The target is the biotin carboxyl carrier protein subunit of a bacterial acetyl-CoA carboxylase.

Target sequence: MSIEIESPMPGTVQEIFVTVGDRLDADEQIIVLEAMKMEHSIFTPAEGVVTDVLVEEDQKVEARQVLVLLESPE

Starting nanobody, numbered sequentially along the chain: QVQLVESGGGLVQPRGSLRLSCAASGFVSSILRISWYRQAPGKEREMVSTIVIRNDKTNYSDSVKGRFTISRDNAKNTVYLHMNSLKPEDTAVYYCNALARKGDPWGQGTQVTVSS

Predicted structure:
Amino acid sequence: MSIEIESPMPGTVQEIFVTVGDRLDADEQIIVLEAMKMEHSIFTPAEGVVTDVLVEEDQKVEARQVLVLLESPE
Amino acid sequence: QVQLVESGGGLVQPRGSLRLSCAASGFVSSILRISWYRQAPGKEREMVSTIVIRNDKTNYSDSVKGRFTISRDNAKNTVYLHMNSLKPEDTAVYYCNALARKGDPWGQGTQVTVSS
């Protein structure tokens, strides 16, 4: 099952900690956004394998913009 | 769990140098980024420098650029903050922080005092 991990708010991608092929558990930190001069961490909602990273560091993103695709076993 | 222990703080004269260490233990393979923060009396804790473990990408606050260098030693699971050209305004408690896959633990801090 493919899971879209979205940005919860407008911001700037500060750091990306994952690459295609990484196997992750639920609740792992994958991206730090900067929003309103504060860091906001993005976490996996479920376990899975990263199939796509759709953003890069320093990229501005909007709310609901897809950042990472995760292939979940369920 | 990841634990962090800072060391290397002390009293130093202006324009002096000091090296801080942040030793990591526990589930160190989960660490994504190590950061140094500092907090002077009556001020908010502020970022000083960061290093991303995967690619060694570093960042520095404007107040320390050109004077401080962050580095790491994988064999010792230790991150260093090399502080040069120290000024009285660098006086603070320095903390290391890890951003891990799960959690973001802090060390207890180490005092740096730059005499005037």
């Amino acid at each position: 099952m493919s899971i879209e991990i979205e940005s919860p708010m407008p911001g700037t991608v500060q750091e990306i900690f994952v690459t295609v092929g990484d196997r992750l558990d639920a609740d792992e930190q994958i991206i730090v956004l900067e929003a309103m001069k504060m860091e906001h961490s993005i976490f996996t909602p479920a376990e899975g394998v990263v199939t796509d990273v759709l953003v890069e560091e320093d990229q501005k993103v909007e709310a609901r913009q897809v950042l990472v695709l995760l292939e979940s076993p369920e | 769990q990841v634990q962090l222990v800072e060391s290397g703080g002390g009293l130093v004269q202006p324009r002096g140098s000091l090296r801080l260490s942040c030793a990591a233990s526990g589930f160190v393979s989960s660490i994504l980024r190590i950061s140094w923060y500092r907090q002077a009396p009556g001020k908010e804790r502020e970022m000083v420098s960061t290093i991303v473990i995967r690619n060694d990408k570093t960042n520095y606050s404007d107040s320390v650029k050109g004077r401080f260098t962050i580095s790491r030693d994988n064999a010792k699971n230790t991150v260093y903050l090399h502080m040069n050209s120290l000024k009285p305004e660098d006086t603070a408690v320095y903390y290391c922080n890890a951003l891990a896959r799960k959690g973001d633990p802090w060390g207890q801090g180490t005092q740096v005092t730059v005499s005037s």

All structures and binding outcomes here were predicted by computer, and none was measured.

## Variant 1: L99Q and K102N

Both changes fell in the nanobody's CDR3. L99 had rested against target F17 and Q29, while K102 had lain along target D27 and E28 and hydrogen-bonded to the backbone of A26.

The pair ranked far worse than the start, with no reliable pose. Removing a positive charge beside two acids may have hurt, but the two effects could not be separated.

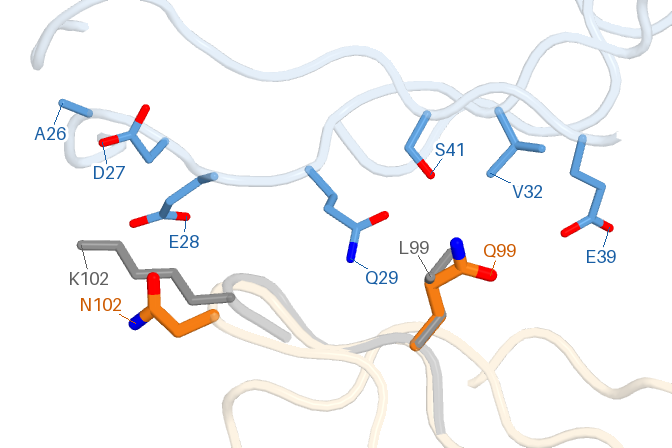
L99Q and K102N overlaid on the earlier pose near target A26, D27, E28 and Q29, with old side chains gray, new ones orange and target residues blue. Only one of the repeated predictions is pictured each time, with dashes for its possible hydrogen bonds; some don't hold up in repeat predictions, and the text doesn't count them.

## Variant 2: R54K and G103S

In CDR2, R54 had formed a salt bridge with target D22 and a hydrogen bond to the backbone of F17. In CDR3, the backbone of G103 had bonded to target Q29.

The calculation favored this variant, and both changes were carried forward. K54 bonded to the backbone of target I16, S103 only grazed Q29, and K102 let go of target A26 and D27. These contacts did not explain the gain, and neither change could be credited alone.

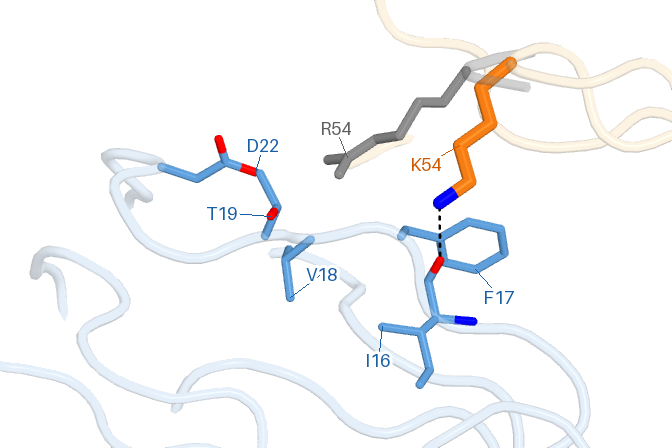
R54K beside target I16, F17 and D22.

## Variant 3: L99M

Methionine replaced the CDR3 leucine that sat against target F17 and Q29.

Predicted binding was about the same, so leucine stayed. M99 kept both contacts and reached target V32, while K102 touched target D27 again. Extra hydrophobic reach apparently offered little here.

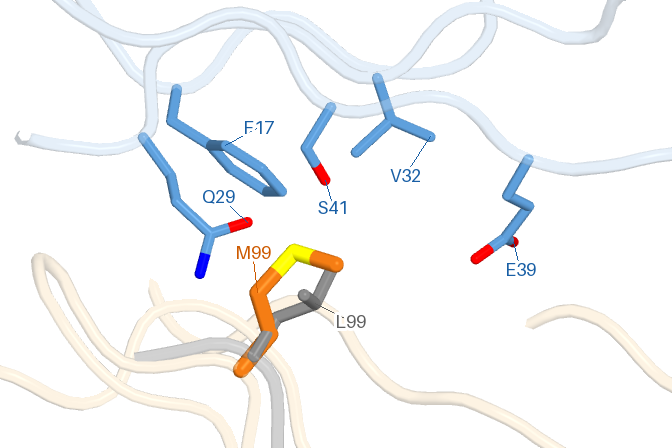
L99M among target F17, Q29 and V32.

## Variant 4: K57W and D104N

K57 in CDR2 had made a salt bridge with target E57, and D104 in CDR3 had hydrogen-bonded to target Q29.

Together the changes were predicted to weaken binding greatly, and the complex could not be modelled with confidence. Tryptophan is bulky and cannot form a salt bridge, making it a plausible culprit, though this variant did not isolate it.

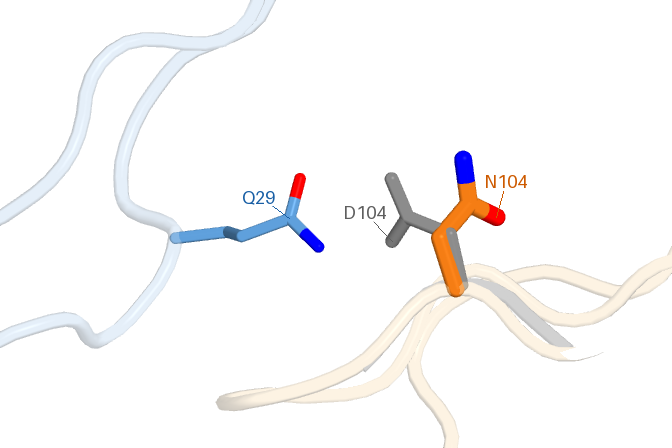
D104N next to target Q29.

## Variant 5: R101P

R101 in CDR3 had leaned on target E28, and its backbone had hydrogen-bonded to that of Q29.

Proline was strongly disfavored and gave no dependable pose. It lacks a backbone NH and restricts the loop's shape, either of which could disrupt that pairing. Arginine's charge near E28 was also gone.

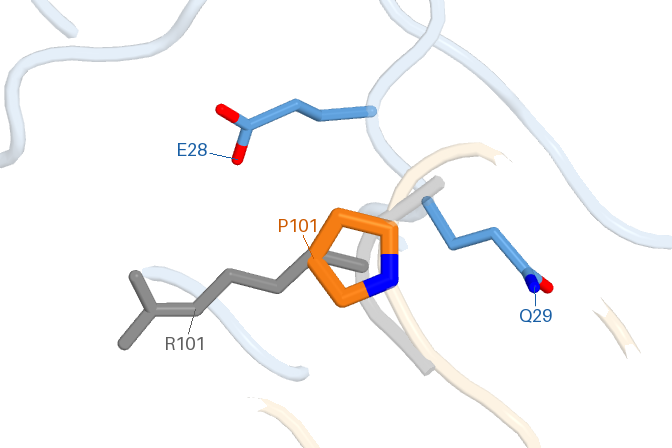
R101P superimposed on the earlier pose, by target E28 and Q29.

## Variant 6: L99N

Asparagine, similar in size to leucine but polar, replaced the CDR3 residue touching target F17 and Q29.

This ranked far better and became the best design so far. N99 kept both contacts and added a hydrogen bond to Q29, probably because its short amide could meet a polar partner without crowding the site.

The wider interface shifted too. Nanobody R33 reached target F17, framework Y37 bonded to target E39, and K57 gained a salt bridge with target E15. Meanwhile, K54 lost its bond to target I16, and K102 lost a salt bridge with target D25.

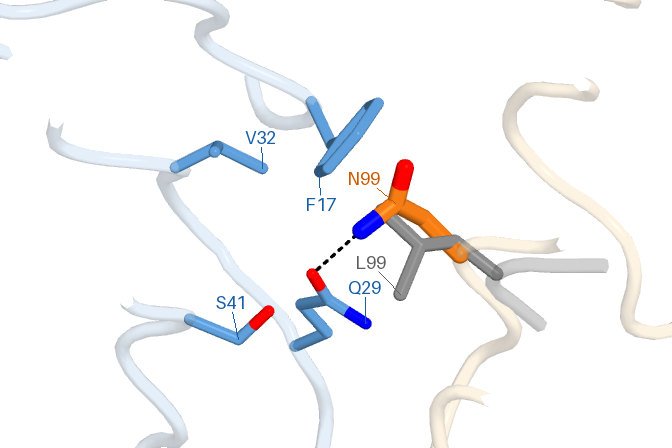
L99N with target F17, Q29, V32 and S41.

## Variant 7: R33Y and D104H

R33 in CDR1 had touched target E15 and F17 and formed salt bridges with E15 and E39. D104 had hydrogen-bonded to target Q29 and S41.

The calculation strongly disfavored the pair and found no convincing pose. Each change put a ring in place of a charged side chain with two polar partners, so either could have been responsible.

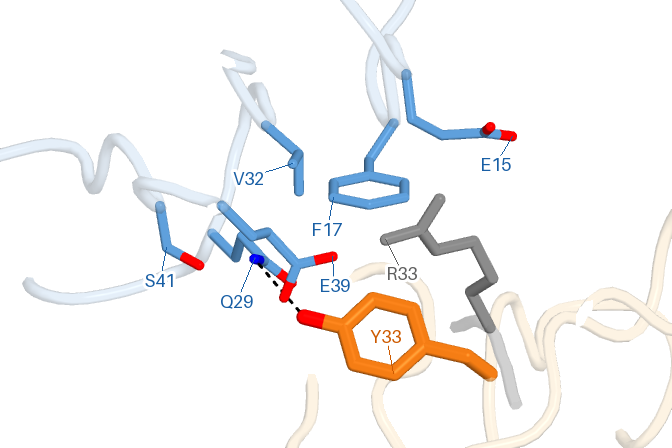
R33Y near target E15, F17 and E39.

## Variant 8: K57L

The CDR2 lysine, by now bridging target E15 and E57, became leucine.

Predicted binding fell sharply, and the model could not place the nanobody reliably. A hydrocarbon side chain offers nothing to two carboxylates, so the lost charge was the likely cause.

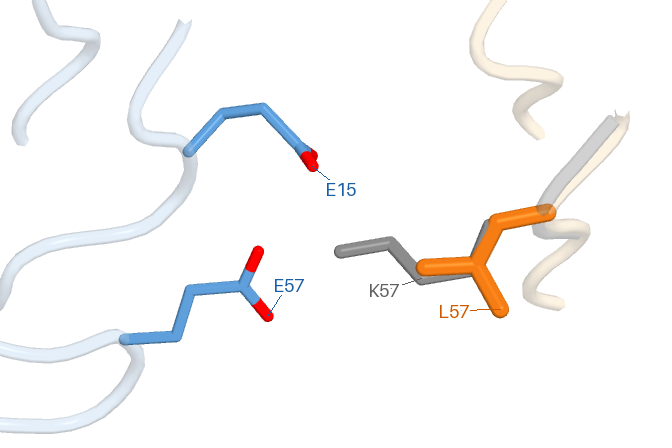
K57L laid onto the earlier pose, with target E15 and E57.

## Variant 9: R101Y and K102E

These CDR3 neighbors had met the same target loop, R101 pairing backbone to backbone with Q29 and K102 lying against E28.

The variant ranked far worse, without a trustworthy pose. Removing two positive charges and adding a negative one near target D25, D27 and E28 plausibly caused repulsion, although each change's share was unknown.

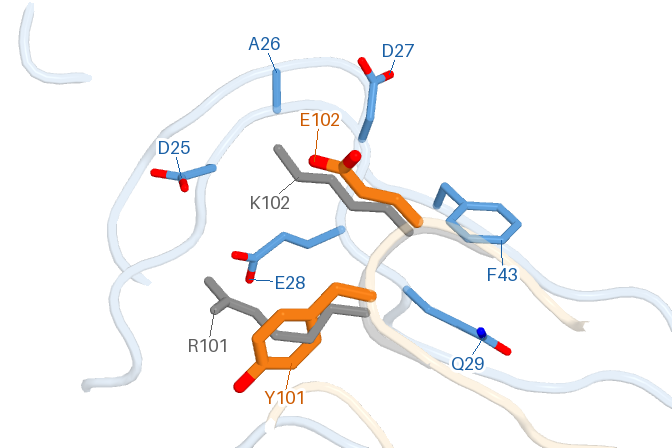
R101Y and K102E overlaid on the earlier pose, along target D25 through Q29.

## Variant 10: L32F

L32 in CDR1 had made a hydrophobic contact with target F17.

Phenylalanine was predicted to weaken binding substantially, and no clear pose emerged. Two aromatic rings can stack well, but this spot may have had room only for the smaller leucine.

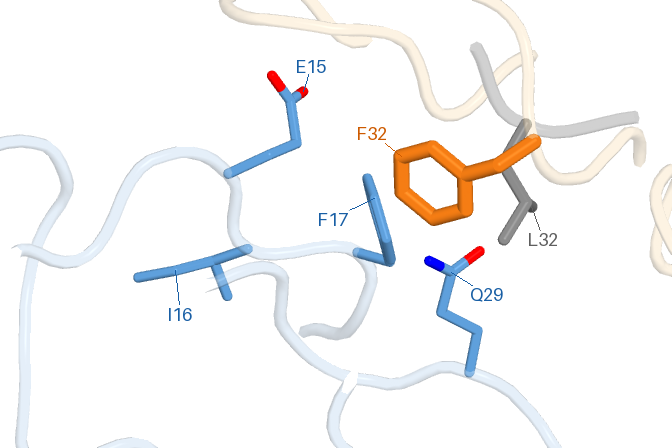
L32F facing target F17, with E15, I16 and Q29 nearby.

## Variant 11: D104H

Histidine alone replaced the CDR3 aspartate that bonded to target Q29 and S41.

It was heavily disfavored, leaving the pose uncertain. Histidine can form hydrogen bonds, but its larger ring probably could not reproduce aspartate's geometry between these two partners.

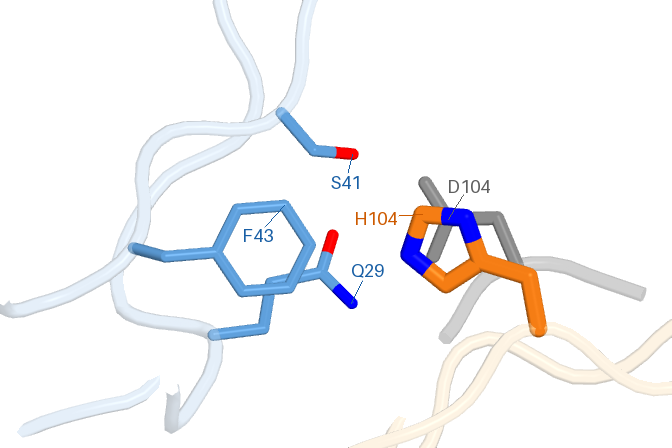
D104H beside target Q29, S41 and F43.

## Variant 12: V52I and K57H

Both changes were in CDR2, where V52 had touched target E15 and K57 had bridged E15 and E57.

This combination ranked far worse. I52 still touched E15, but H57 made no lasting contact with the target. Histidine is shorter than lysine and mostly neutral, so the lost salt bridges were the likelier cause, in line with K57L. A cost from V52I could not be excluded.

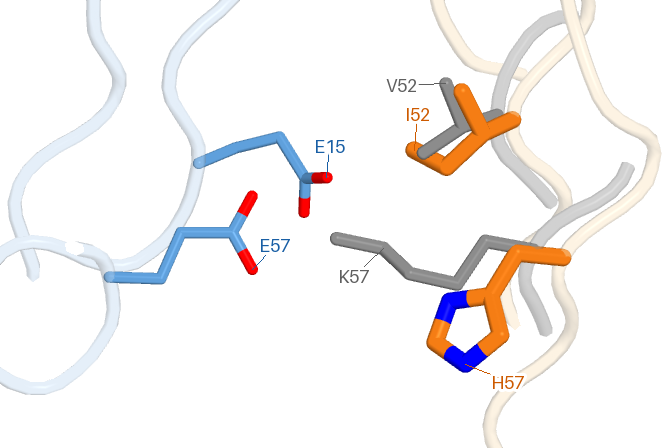
V52I and K57H near target E15 and E57.

## Variant 13: R33Y

Tyrosine alone replaced the CDR1 arginine that touched target F17 and paired with E15 and E39.

The calculation predicted much weaker binding and gave no credible pose. Tyrosine might suit F17, but it cannot balance two glutamates, which suggested that arginine's charge mattered. Each half of variant 7 had now proved costly by itself.

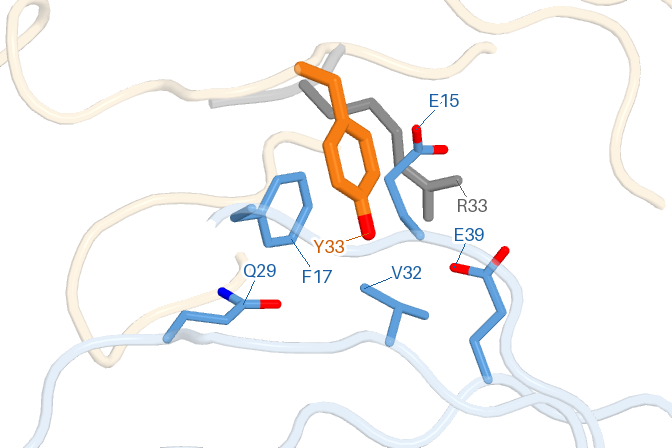
R33Y placed on the earlier pose, among target E15, F17 and E39.

## Variant 14: R101V

Valine replaced R101, whose remaining contact had been its backbone bond to target Q29.

This too ranked far worse, with no settled pose. Valine keeps its backbone NH, so proline's peculiar backbone was probably not the whole story in variant 5. Every replacement tried here removed a positive charge near an acidic loop, and each may also have altered the shape of CDR3.

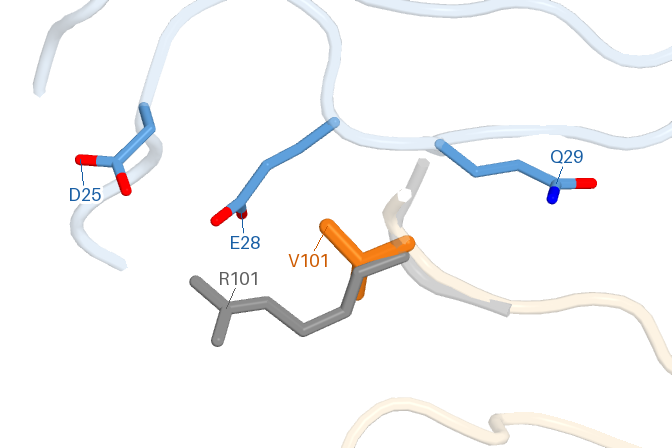
R101V superimposed on the earlier pose, near target D25, E28 and Q29.

## Variant 15: D104N

The aspartate bonded to target Q29 and S41 became its neutral counterpart, asparagine.

The change was predicted to strengthen binding and joined the best design so far. N104 kept both hydrogen bonds, and K102 regained its salt bridge with target D25. Unlike histidine, asparagine preserved the shape while shedding a negative charge, which likely suited this acidic surface. The result also pointed toward K57W in variant 4, though that was an earlier design.

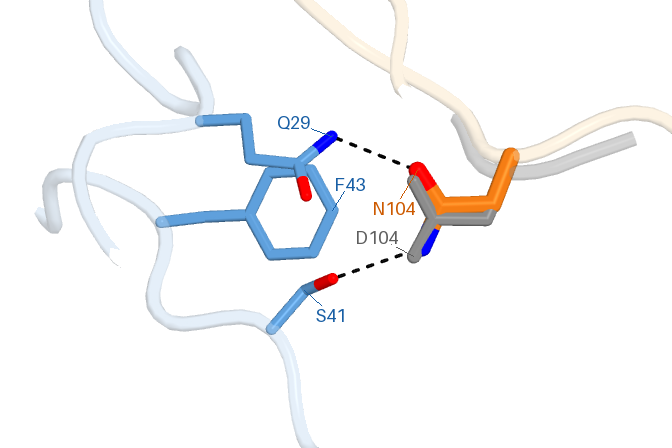
D104N with target Q29, S41 and F43.

## Variant 16: N99I

N99 had touched target F17 and Q29 and hydrogen-bonded to Q29.

Isoleucine was strongly disfavored. It kept both contacts but could not make the hydrogen bond. Nanobody Y37 lost its bond to target E39, K57 its bridge to E15, and R33 its close packing with E15. New contacts from K54 to target I16 and from R101 to target E28 evidently did not compensate. Much of variant 6 was undone, suggesting that the amide helped seat the whole interface.

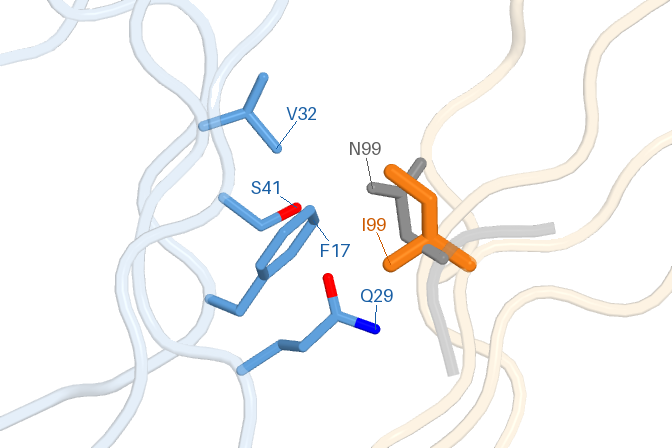
N99I among target F17, Q29, V32 and S41.

## What this target wants

The best design overall was variant 15, carrying R54K, L99N, G103S and D104N. It ranked far better than the start and had a confidently predicted interface.

Final sequence: QVQLVESGGGLVQPRGSLRLSCAASGFVSSILRISWYRQAPGKEREMVSTIVIKNDKTNYSDSVKGRFTISRDNAKNTVYLHMNSLKPEDTAVYYCNANARKSNPWGQGTQVTVSS

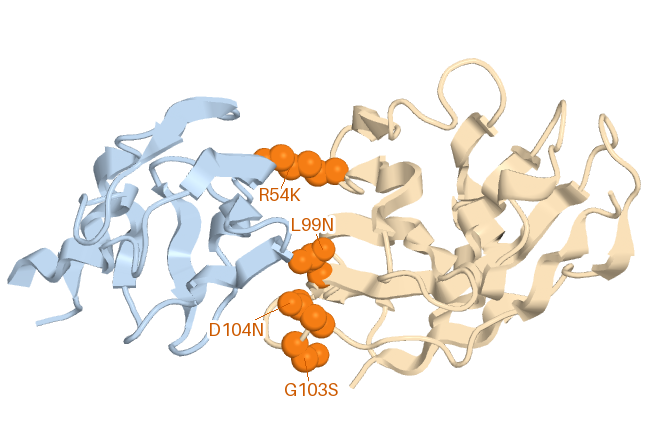
The final complex, with the target pale blue, the nanobody pale orange and the changed side chains as orange spheres.

The predictions favored long, positive side chains facing the target's acids: R33 for E15 and E39, K57 for E15 and E57, and R101 and K102 beside the loop from D25 to E28. The case for K102 was less direct, since it was never changed alone.

Target Q29 was the hydrogen-bonding hub, engaging the backbone of nanobody A100 and R101 as well as N99 and N104. At positions 99 and 104, the calculation preferred a short, neutral amide. Nanobody L32 covered target F17, while V52 against target E15 and Y37 bonded to target E39 completed the interface.

The predictions argued against removing the positive charge at 33, 57 or 101, placing larger rings at 32 or 104, and trading the asparagine at 99 for a hydrophobic side chain.